# Fitting a minibinder to a peroxiredoxin

How can a small protein satisfy greasy side chains, backbone hydrogen-bonding groups and exposed charges all at once? That is the problem posed by this site on a thioredoxin-dependent peroxiredoxin from Alphaproteobacteria.

Target sequence: MLFFYPTDDTETCTKEACAFSEAVPEFDTRGVKLFGLSKDDLTSHGKFIRKYGLKMPLLSDESTSVINAFGSWGEKSLYGRKYMGTDRSTFIIDPQGQVRAEWRKVRIKNHVTEVLTAVTAFQA

Starting binder, 63 residues: HRVQLRIAIEISPEETEVGENEVIEVDENGRRLRYVTVTQELPSVSRRDMARFVADIMRRYSQ

The two are predicted to dock like this:
């Protein structure tokens, strides 16, 4: 499982990362490994992991090549100003590289439970 | 197409092996972070080829 988030150590991204981190044992029981991904560098990721005790690796995509390939790099608008950023998204990827499920424009409330439910359904 | 992805991983105190593309950082509490850089030539930057690249990384570096 791979979740894309905009930026390390921001309120919403921290809530999401911590919620997934707390769920690592439940994903492990189902044979699913968690990875986070953002455009932040390794120093930022290291600080984020250490500050919150995150239990999954974080991938650094500074060039945004992976984010773009997954269609999660897009135009955002804040108070009429337009800028490019990472759309919060989650992907279940099998060992052969097939995307088995995807969530886009994620709202973090109940999102970990939604993903766990989908993973459990694949095992049914 | 050359694609690069980097990985930050908290590792156990027993992990001592370091690959040539890896750096180990130890904090004040003795916790270890492994930083890995992977560069690979891909046929394209399509979602299909990128997802295969990422899946290989996730499989290789999962705990």
């Amino acid at each position: 499982m791979l979740f894309f988030y905009p930026t390390d150590d921001t309120e919403t991204c921290t809530k999401e990362a911590c919620a997934f981190s707390e769920a690592v044992p439940e994903f492990d029981t189902r044979g699913v490994k968690l990875f986070g991904l953002s455009k932040d560098d390794l120093t930022s990721h290291g600080k984020f992991i250490r500050k919150y005790g995150l239990k999954m690796p974080l991938l650094s995509d500074e060039s945004t090549s992976v984010i773009n390939a997954f269609g999660s790099w897009g135009e955002k608008s804040l108070y009429g100003r337009k800028y490019m950023g990472t759309d919060r998204s989650t992907f279940i990827i099998d060992p052969q590289g097939q995307v088995r499920a995807e969530w886009r424009k994620v709202r973090i409330k109940n999102h970990v439970t939604e993903v766990l439910t989908a993973v459990t359904a694949f095992q049914a | 197409h050359r694609v690069q992805l980097r990985i930050a991983i908290e590792i156990s105190p027993e992990e001592t092996e370091v690959g040539e593309n890896e750096v180990i950082e130890v904090d004040e509490n003795g916790r270890r972070l492994r930083y890995v850089t992977v560069t690979q030539e891909l046929p394209s930057v399509s979602r299909r080829d990128m997802a295969r690249f990422v899946a290989d990384i996730m499989r290789r570096y999962s705990q």

The binder's first strand pairs with the target strand bearing L58 and S60. Its second and third strands face the target helix bearing I49 and R50, while its helix lies across target F35, V66 and F70.

All structures and changes in binding here come from computation, not experiment. Each mutant is made from, and compared with, the working design, meaning the best binder so far. Residues belong to the binder unless marked as the target's.

## M50->I and R52->A

Problem: This mutant and the working design are predicted to bind about equally. True or false?

Solution: True, so neither mutation is kept. In the helix, I50 retains methionine's contacts with target V66, A69 and F70, though not S65. Position 52 only grazes the target either way. The hydrophobic fit seems largely preserved.

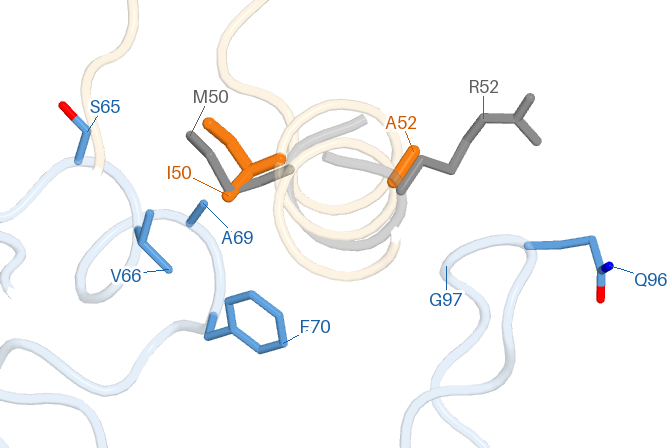
M50->I and R52->A near target V66, F70 and Q96, with old side chains gray, new ones orange and target residues blue. In every panel, a dashed line is a polar contact in that particular model; a bond that most other predictions lack is treated as absent in the text.

## I7->F and R31->E

Problem: Following these mutations, how does predicted binding compare with the working design's?

Solution: It is worse. F7, in the first strand, meets target L59 just as isoleucine does, and position 31 stays marginal. Salt bridges from R6 to target E62 and from E25 to target R50 disappear, perhaps because the ring shifts the sheet.

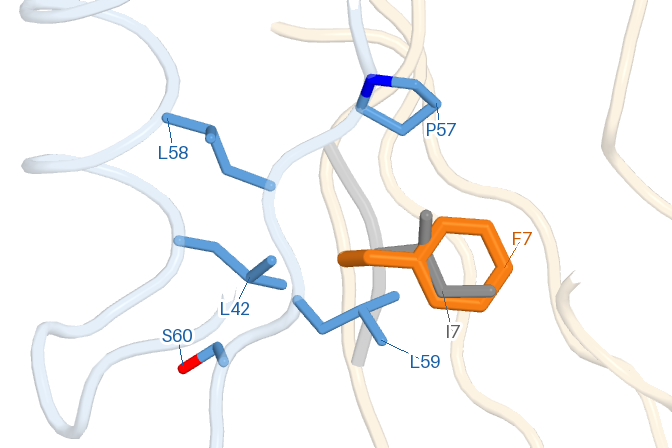
I7->F near target P57, L58 and L59.

## Q4->E and R31->F

Problem: Can this mutant out-bind the working design in the prediction?

Solution: No, it ties and is dropped. F31, in the third strand, leans against target R50, which arginine only brushes, while position 4 hardly reaches target D61. The added contact brings no evident gain.

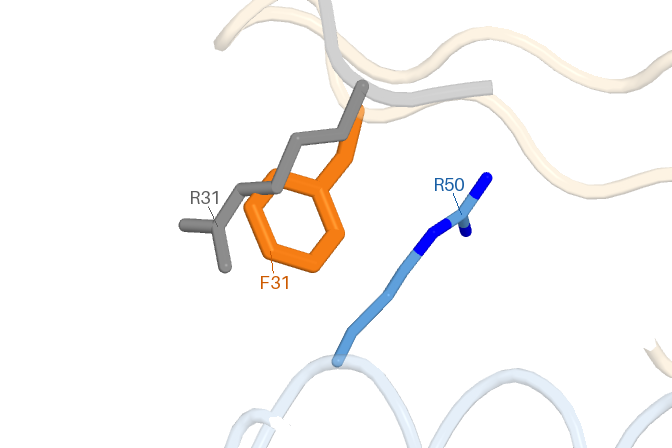
R31->F beside target R50.

## L5->F and E28->Y

Problem: The model has this mutant and the working design binding about equally. True or false?

Solution: False; the mutant is predicted to bind worse. F5 keeps leucine's contacts with target L59 and V66 but loses D61. Loop residue Y28 reaches target R50, while E25's salt bridge to that arginine goes. Either ring could be disturbing the fit.

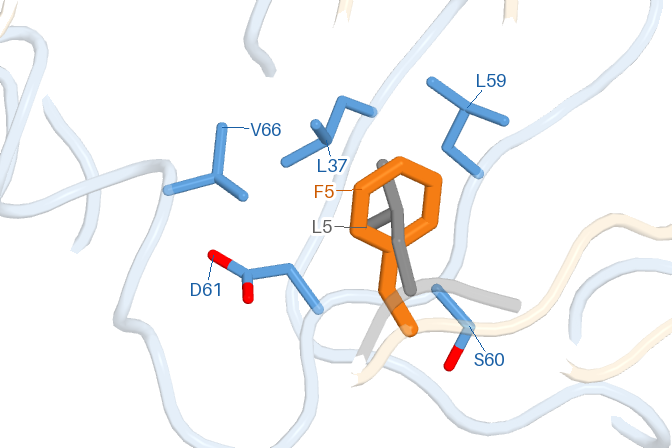
L5->F near target L59, D61 and V66.

## E10->R and E25->N

Problem: After these mutations, how does expected binding compare?

Solution: It is better, and this becomes the working design. Where E10 scarcely engages, R10 lies along target I49 and hydrogen-bonds to the backbone of target G53, a good use of its long stem and polar tip. N25 trades a salt bridge with target R50 for hydrogen bonds, and R31's backbone joins in. The mutations' shares cannot be separated.

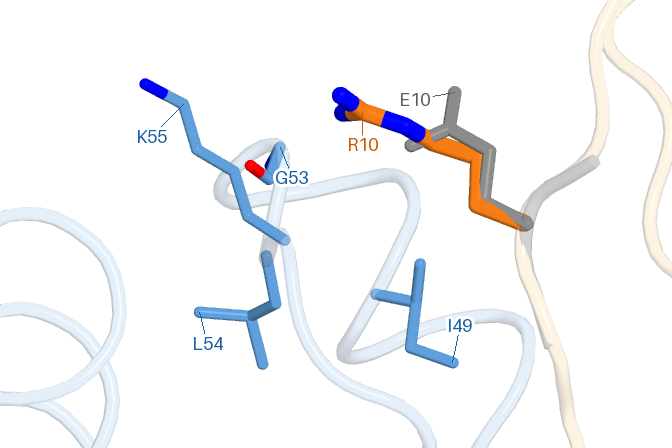
E10->R near target I49, G53 and L54.

## A8->L and L33->M

Problem: Is this mutant predicted to out-bind the working design?

Solution: No, it falls short. L8 keeps the strand pairing and adds contact with target H45 and I49. M33 holds target I49 but loses leucine's contacts with G46 and R50, and D27's salt bridge to target R50 breaks. Extra bulk may push the sheet away from this helix.

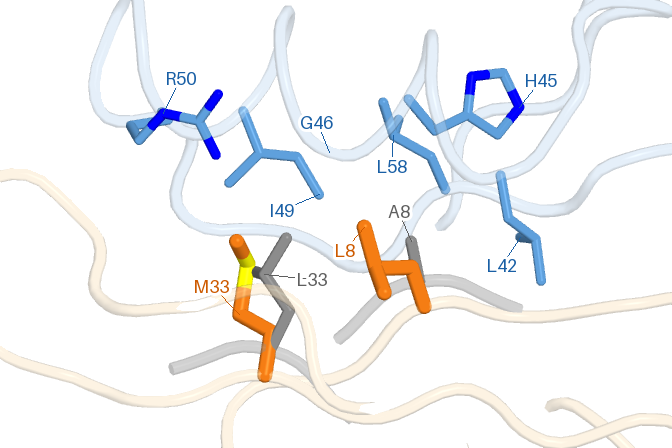
A8->L and L33->M near target H45, G46, I49 and R50.

## L33->V and M58->Y

Problem: Predicted binding is about equal for this mutant and the working design. True or false?

Solution: False; it is worse for the mutant. The shorter V33 misses target I49, and N25 loses its hydrogen bonds to target R50. In the helix, Y58 hydrogen-bonds to the backbone of target M1 and L2 but gives up methionine's nonpolar contact with L2. The new bonds apparently cannot offset the losses.

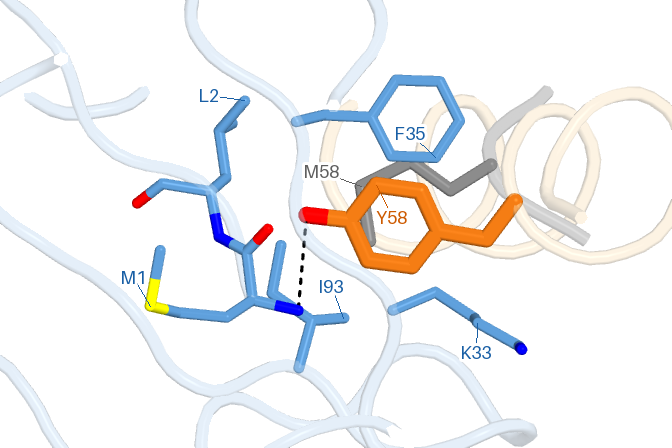
M58->Y near target M1, L2 and F35.

## I9->Q and V45->R

Problem: With these mutations, how does the binder compare in modelled binding?

Solution: It improves, and both mutations are carried forward. Q9 rests on target P57, as isoleucine does. In the loop, V45 only skims target A69, whereas R45 hydrogen-bonds to target S65. That longer, polar reach may help, although it is not tested alone.

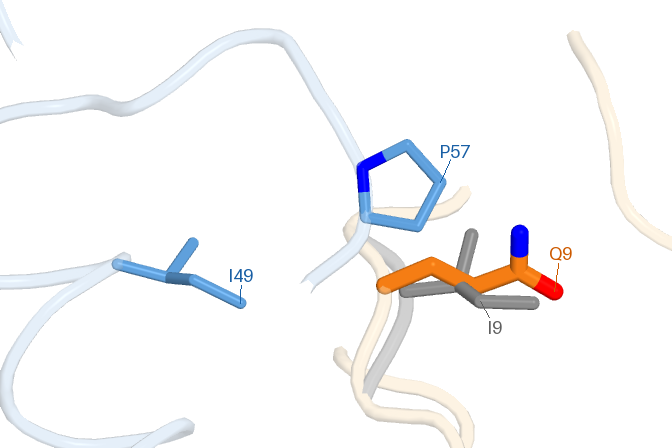
I9->Q near target I49 and P57.

## L33->Y and M58->W

Problem: Can this mutant beat the working design's computed binding?

Solution: No, it falls short. Y33 loses target G46 and R50, and R10 lets go of target I49 and G53. W58 keeps target F35 while exchanging M1 for K33 and P95. The rings may be too bulky for these positions.

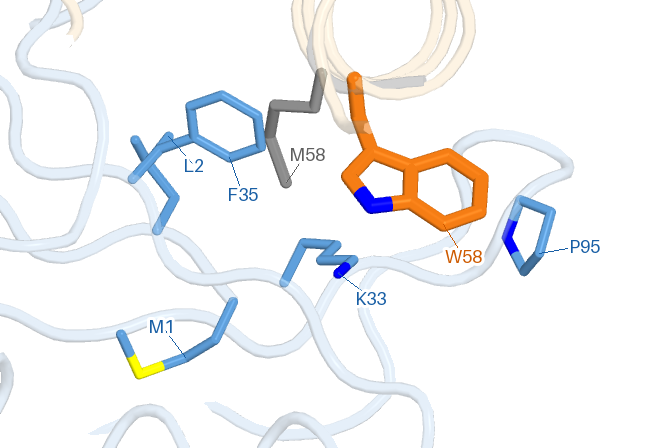
M58->W near target K33, F35 and P95.

## L33->I and L42->F

Problem: This mutant is expected to bind about as well as the working design. True or false?

Solution: False; it is expected to bind worse. Both positions lie in the third strand. I33 keeps leucine's partners, and position 42 has no lasting target contact before or after. L5 loses target L59 and R10 loses target G53, but the mutated residues' contacts do not explain why.

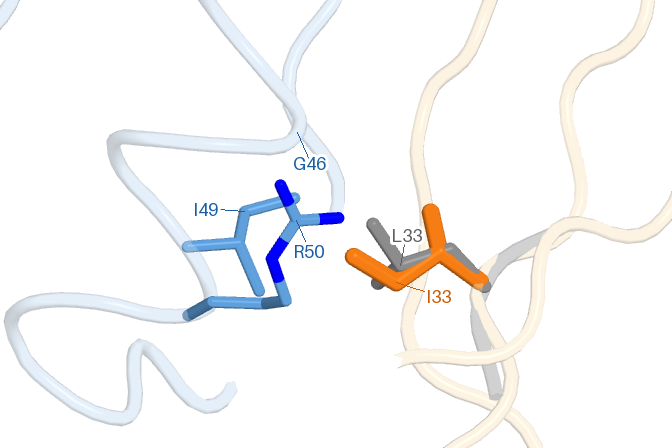
L33->I against target G46, I49 and R50.

## A8->R and S62->F

Problem: Following these mutations, where does predicted binding stand?

Solution: It is far worse. R8 loses alanine's backbone pairing with target L58 and brings positive charge near target R50. F62, in the terminal loop, leaves target K33 for P57 and L59, while Q9 loses target P57. Repulsion and crowding are both plausible causes.

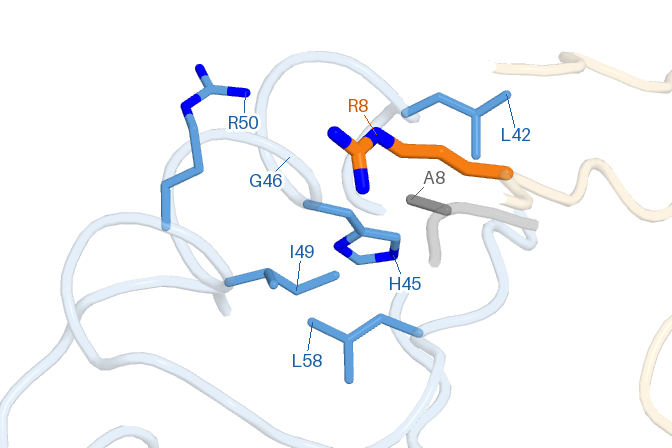
A8->R near target G46, R50 and L58.

## N25->E and L33->I

Problem: Does the model let this mutant out-bind the working design?

Solution: No, it ties and is set aside. E25 restores the salt bridge to target R50 in place of hydrogen bonds, and I33 again keeps leucine's partners. Target R50 seems to accept either an amide or an acid, and isoleucine is tolerable in this pairing.

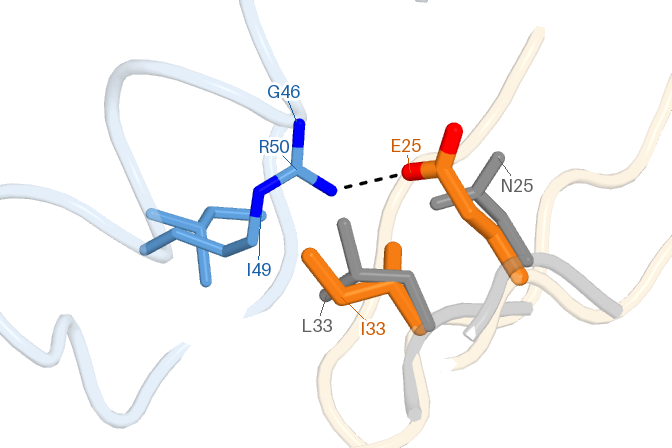
N25->E and L33->I near target G46, I49 and R50.

## A55->Y and Y61->Q

Problem: This mutant about matches the working design in predicted binding. True or false?

Solution: False; it does worse. These once marginal helix positions gain contacts, Y55 with target I93, D94 and P95, and Q61 with target F35. Yet L5 loses target V66 and R45 loses target S65, suggesting that the ring displaces the binder.

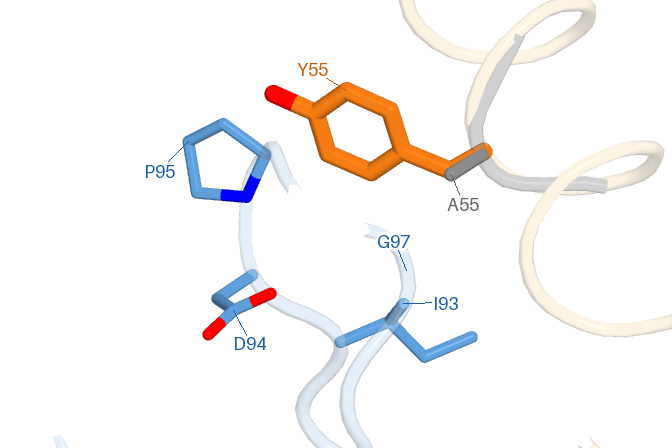
A55->Y near target I93, D94 and P95.

## R6->K and R52->Y

Problem: After these mutations, how does computed binding compare?

Solution: It is comparable, and the working design stays. Like arginine, K6 touches target L42, pairs with the backbone of target S60 and forms a salt bridge with target E62. Either long, positive side chain seems to serve. Position 52 remains peripheral.

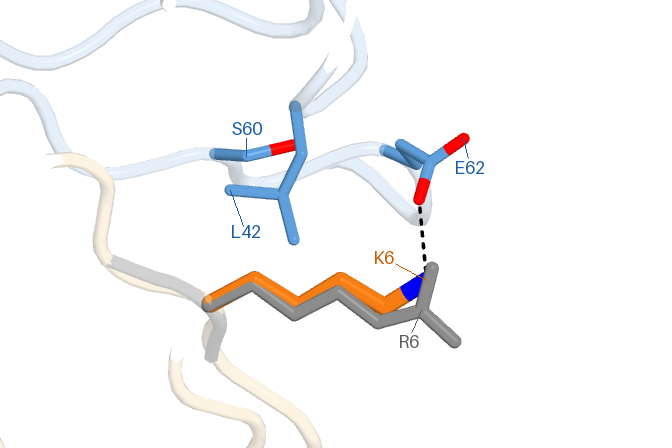
R6->K near target L42, S60 and E62.

## L5->T and L33->V

Problem: Can this mutant be expected to out-bind the working design?

Solution: No, it falls far short. Small, polar T5 largely abandons leucine's seat among target L59, D61 and V66. V33 keeps target R50 but loses G46 and I49. Shortening both leucines probably leaves hydrophobic surface poorly covered.

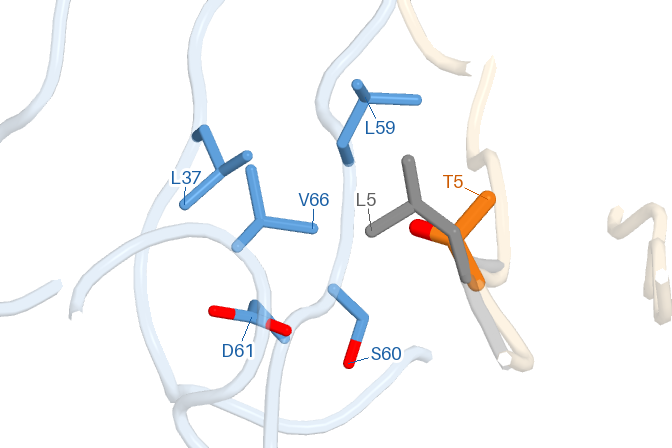
L5->T near target L59, D61 and V66.

## I7->L and R47->L

Problem: The prediction puts this mutant about level with the working design. True or false?

Solution: False; the mutant is predicted to bind better and becomes the working design. L7 extends beyond target L59 to F35 and P57. In the helix, L47 settles against target F70, giving up arginine's contact with V99, its salt bridge with E102 and its proximity to positive R104, all on the target. Better nonpolar fit or relieved repulsion could contribute.

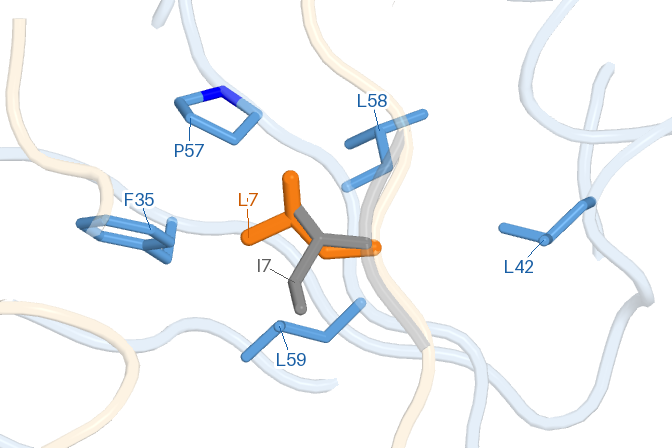
I7->L near target F35, P57 and L59.

## V26->I and R31->Q

Problem: Following these mutations, how does modelled binding compare?

Solution: It is about the same, so neither is retained. Q31 keeps the backbone hydrogen bond to target R50 and adds a side-chain bond, while position 26 stays at the fringe. L33's loss of target I49 may cancel any benefit.

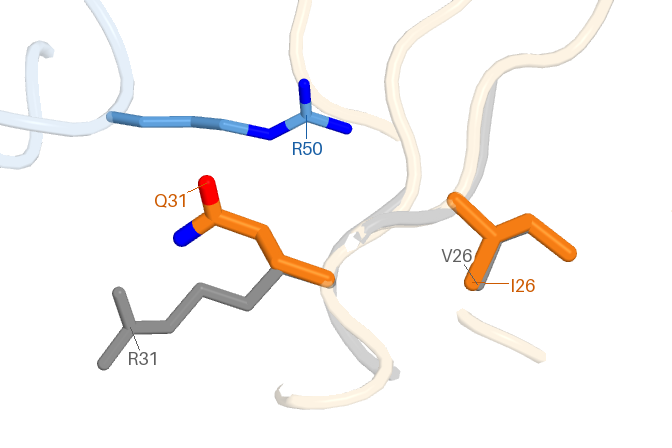
V26->I and R31->Q near target R50.

## L7->F and L47->M

Problem: Can this mutant surpass the working design in predicted binding?

Solution: No, it falls far short. F7 keeps leucine's partners, and M47 spreads beyond target F70 to A69, F91 and V99. However, R10 loses target I49 and Y35 loses target G46. Both F7 mutants fare poorly, hinting that the ring strains the sheet, though M47 may share the blame.

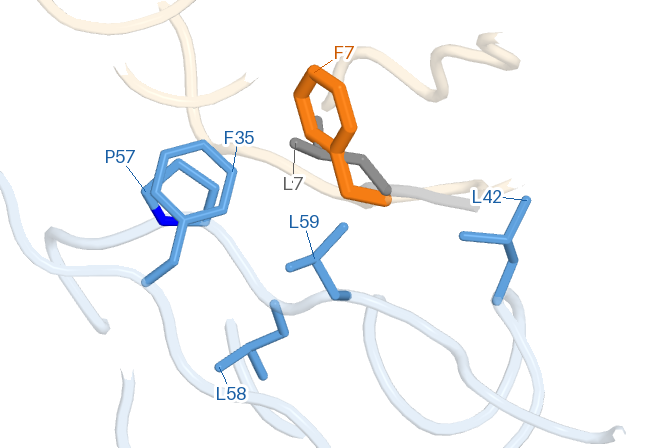
L7->F near target F35, P57 and L59.

## N21->G and V23->E

Problem: This mutant and the working design are computed to bind about equally. True or false?

Solution: False; the mutant is predicted to bind better, and both mutations are kept. Neither loop position 21 nor strand position 23 touches the target consistently, before or after, so contacts offer no explanation. Glycine might ease the binder's own turn.

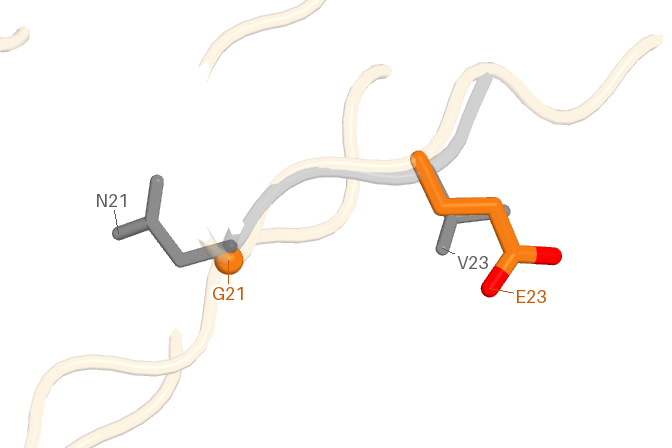
N21->G and V23->E, with no target residue close enough to draw.

## What the predictions favor

The best design overall combines E10->R, E25->N, I9->Q, V45->R, I7->L, R47->L, N21->G and V23->E. It is predicted to bind far better than the starting binder, with a confidently modelled interface.

Final binder: HRVQLRLAQRISPEETEVGEGEEINVDENGRRLRYVTVTQELPSRSLRDMARFVADIMRRYSQ

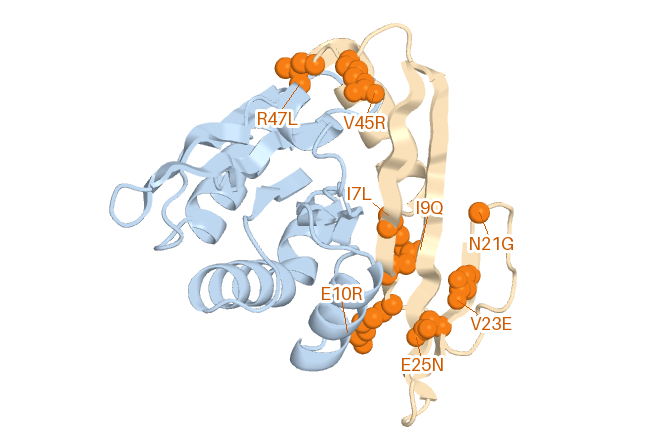
The final complex, with the target pale blue, the binder pale orange and changed side chains as orange spheres.

The predictions favor a paired strand flanked by medium-sized hydrophobic side chains. Positions 6 and 8 bond to the backbone of target S60 and L58, with arginine or lysine at 6 for target E62 and a small alanine at 8. Leucines at 5 and 7 cover the patch around target L59, and L33 fits target G46, I49 and R50. From the helix, L47, M50, V54 and M58 cover target F70, A69, V66 and F35.

At the rim, they favor R10 reaching target G53 and an amide or acid at 25 facing target R50, supported by D27. R45's bond to target S65 does not persist in the final model, so its role is uncertain.

They disfavor mutants with rings at 5, 7, 55 or 58, shortened side chains at 5 or 33, or bulk at 8, especially positive charge. Because mutations come in pairs, these warnings are inferences. Throughout, a new contact is best judged alongside what it displaces.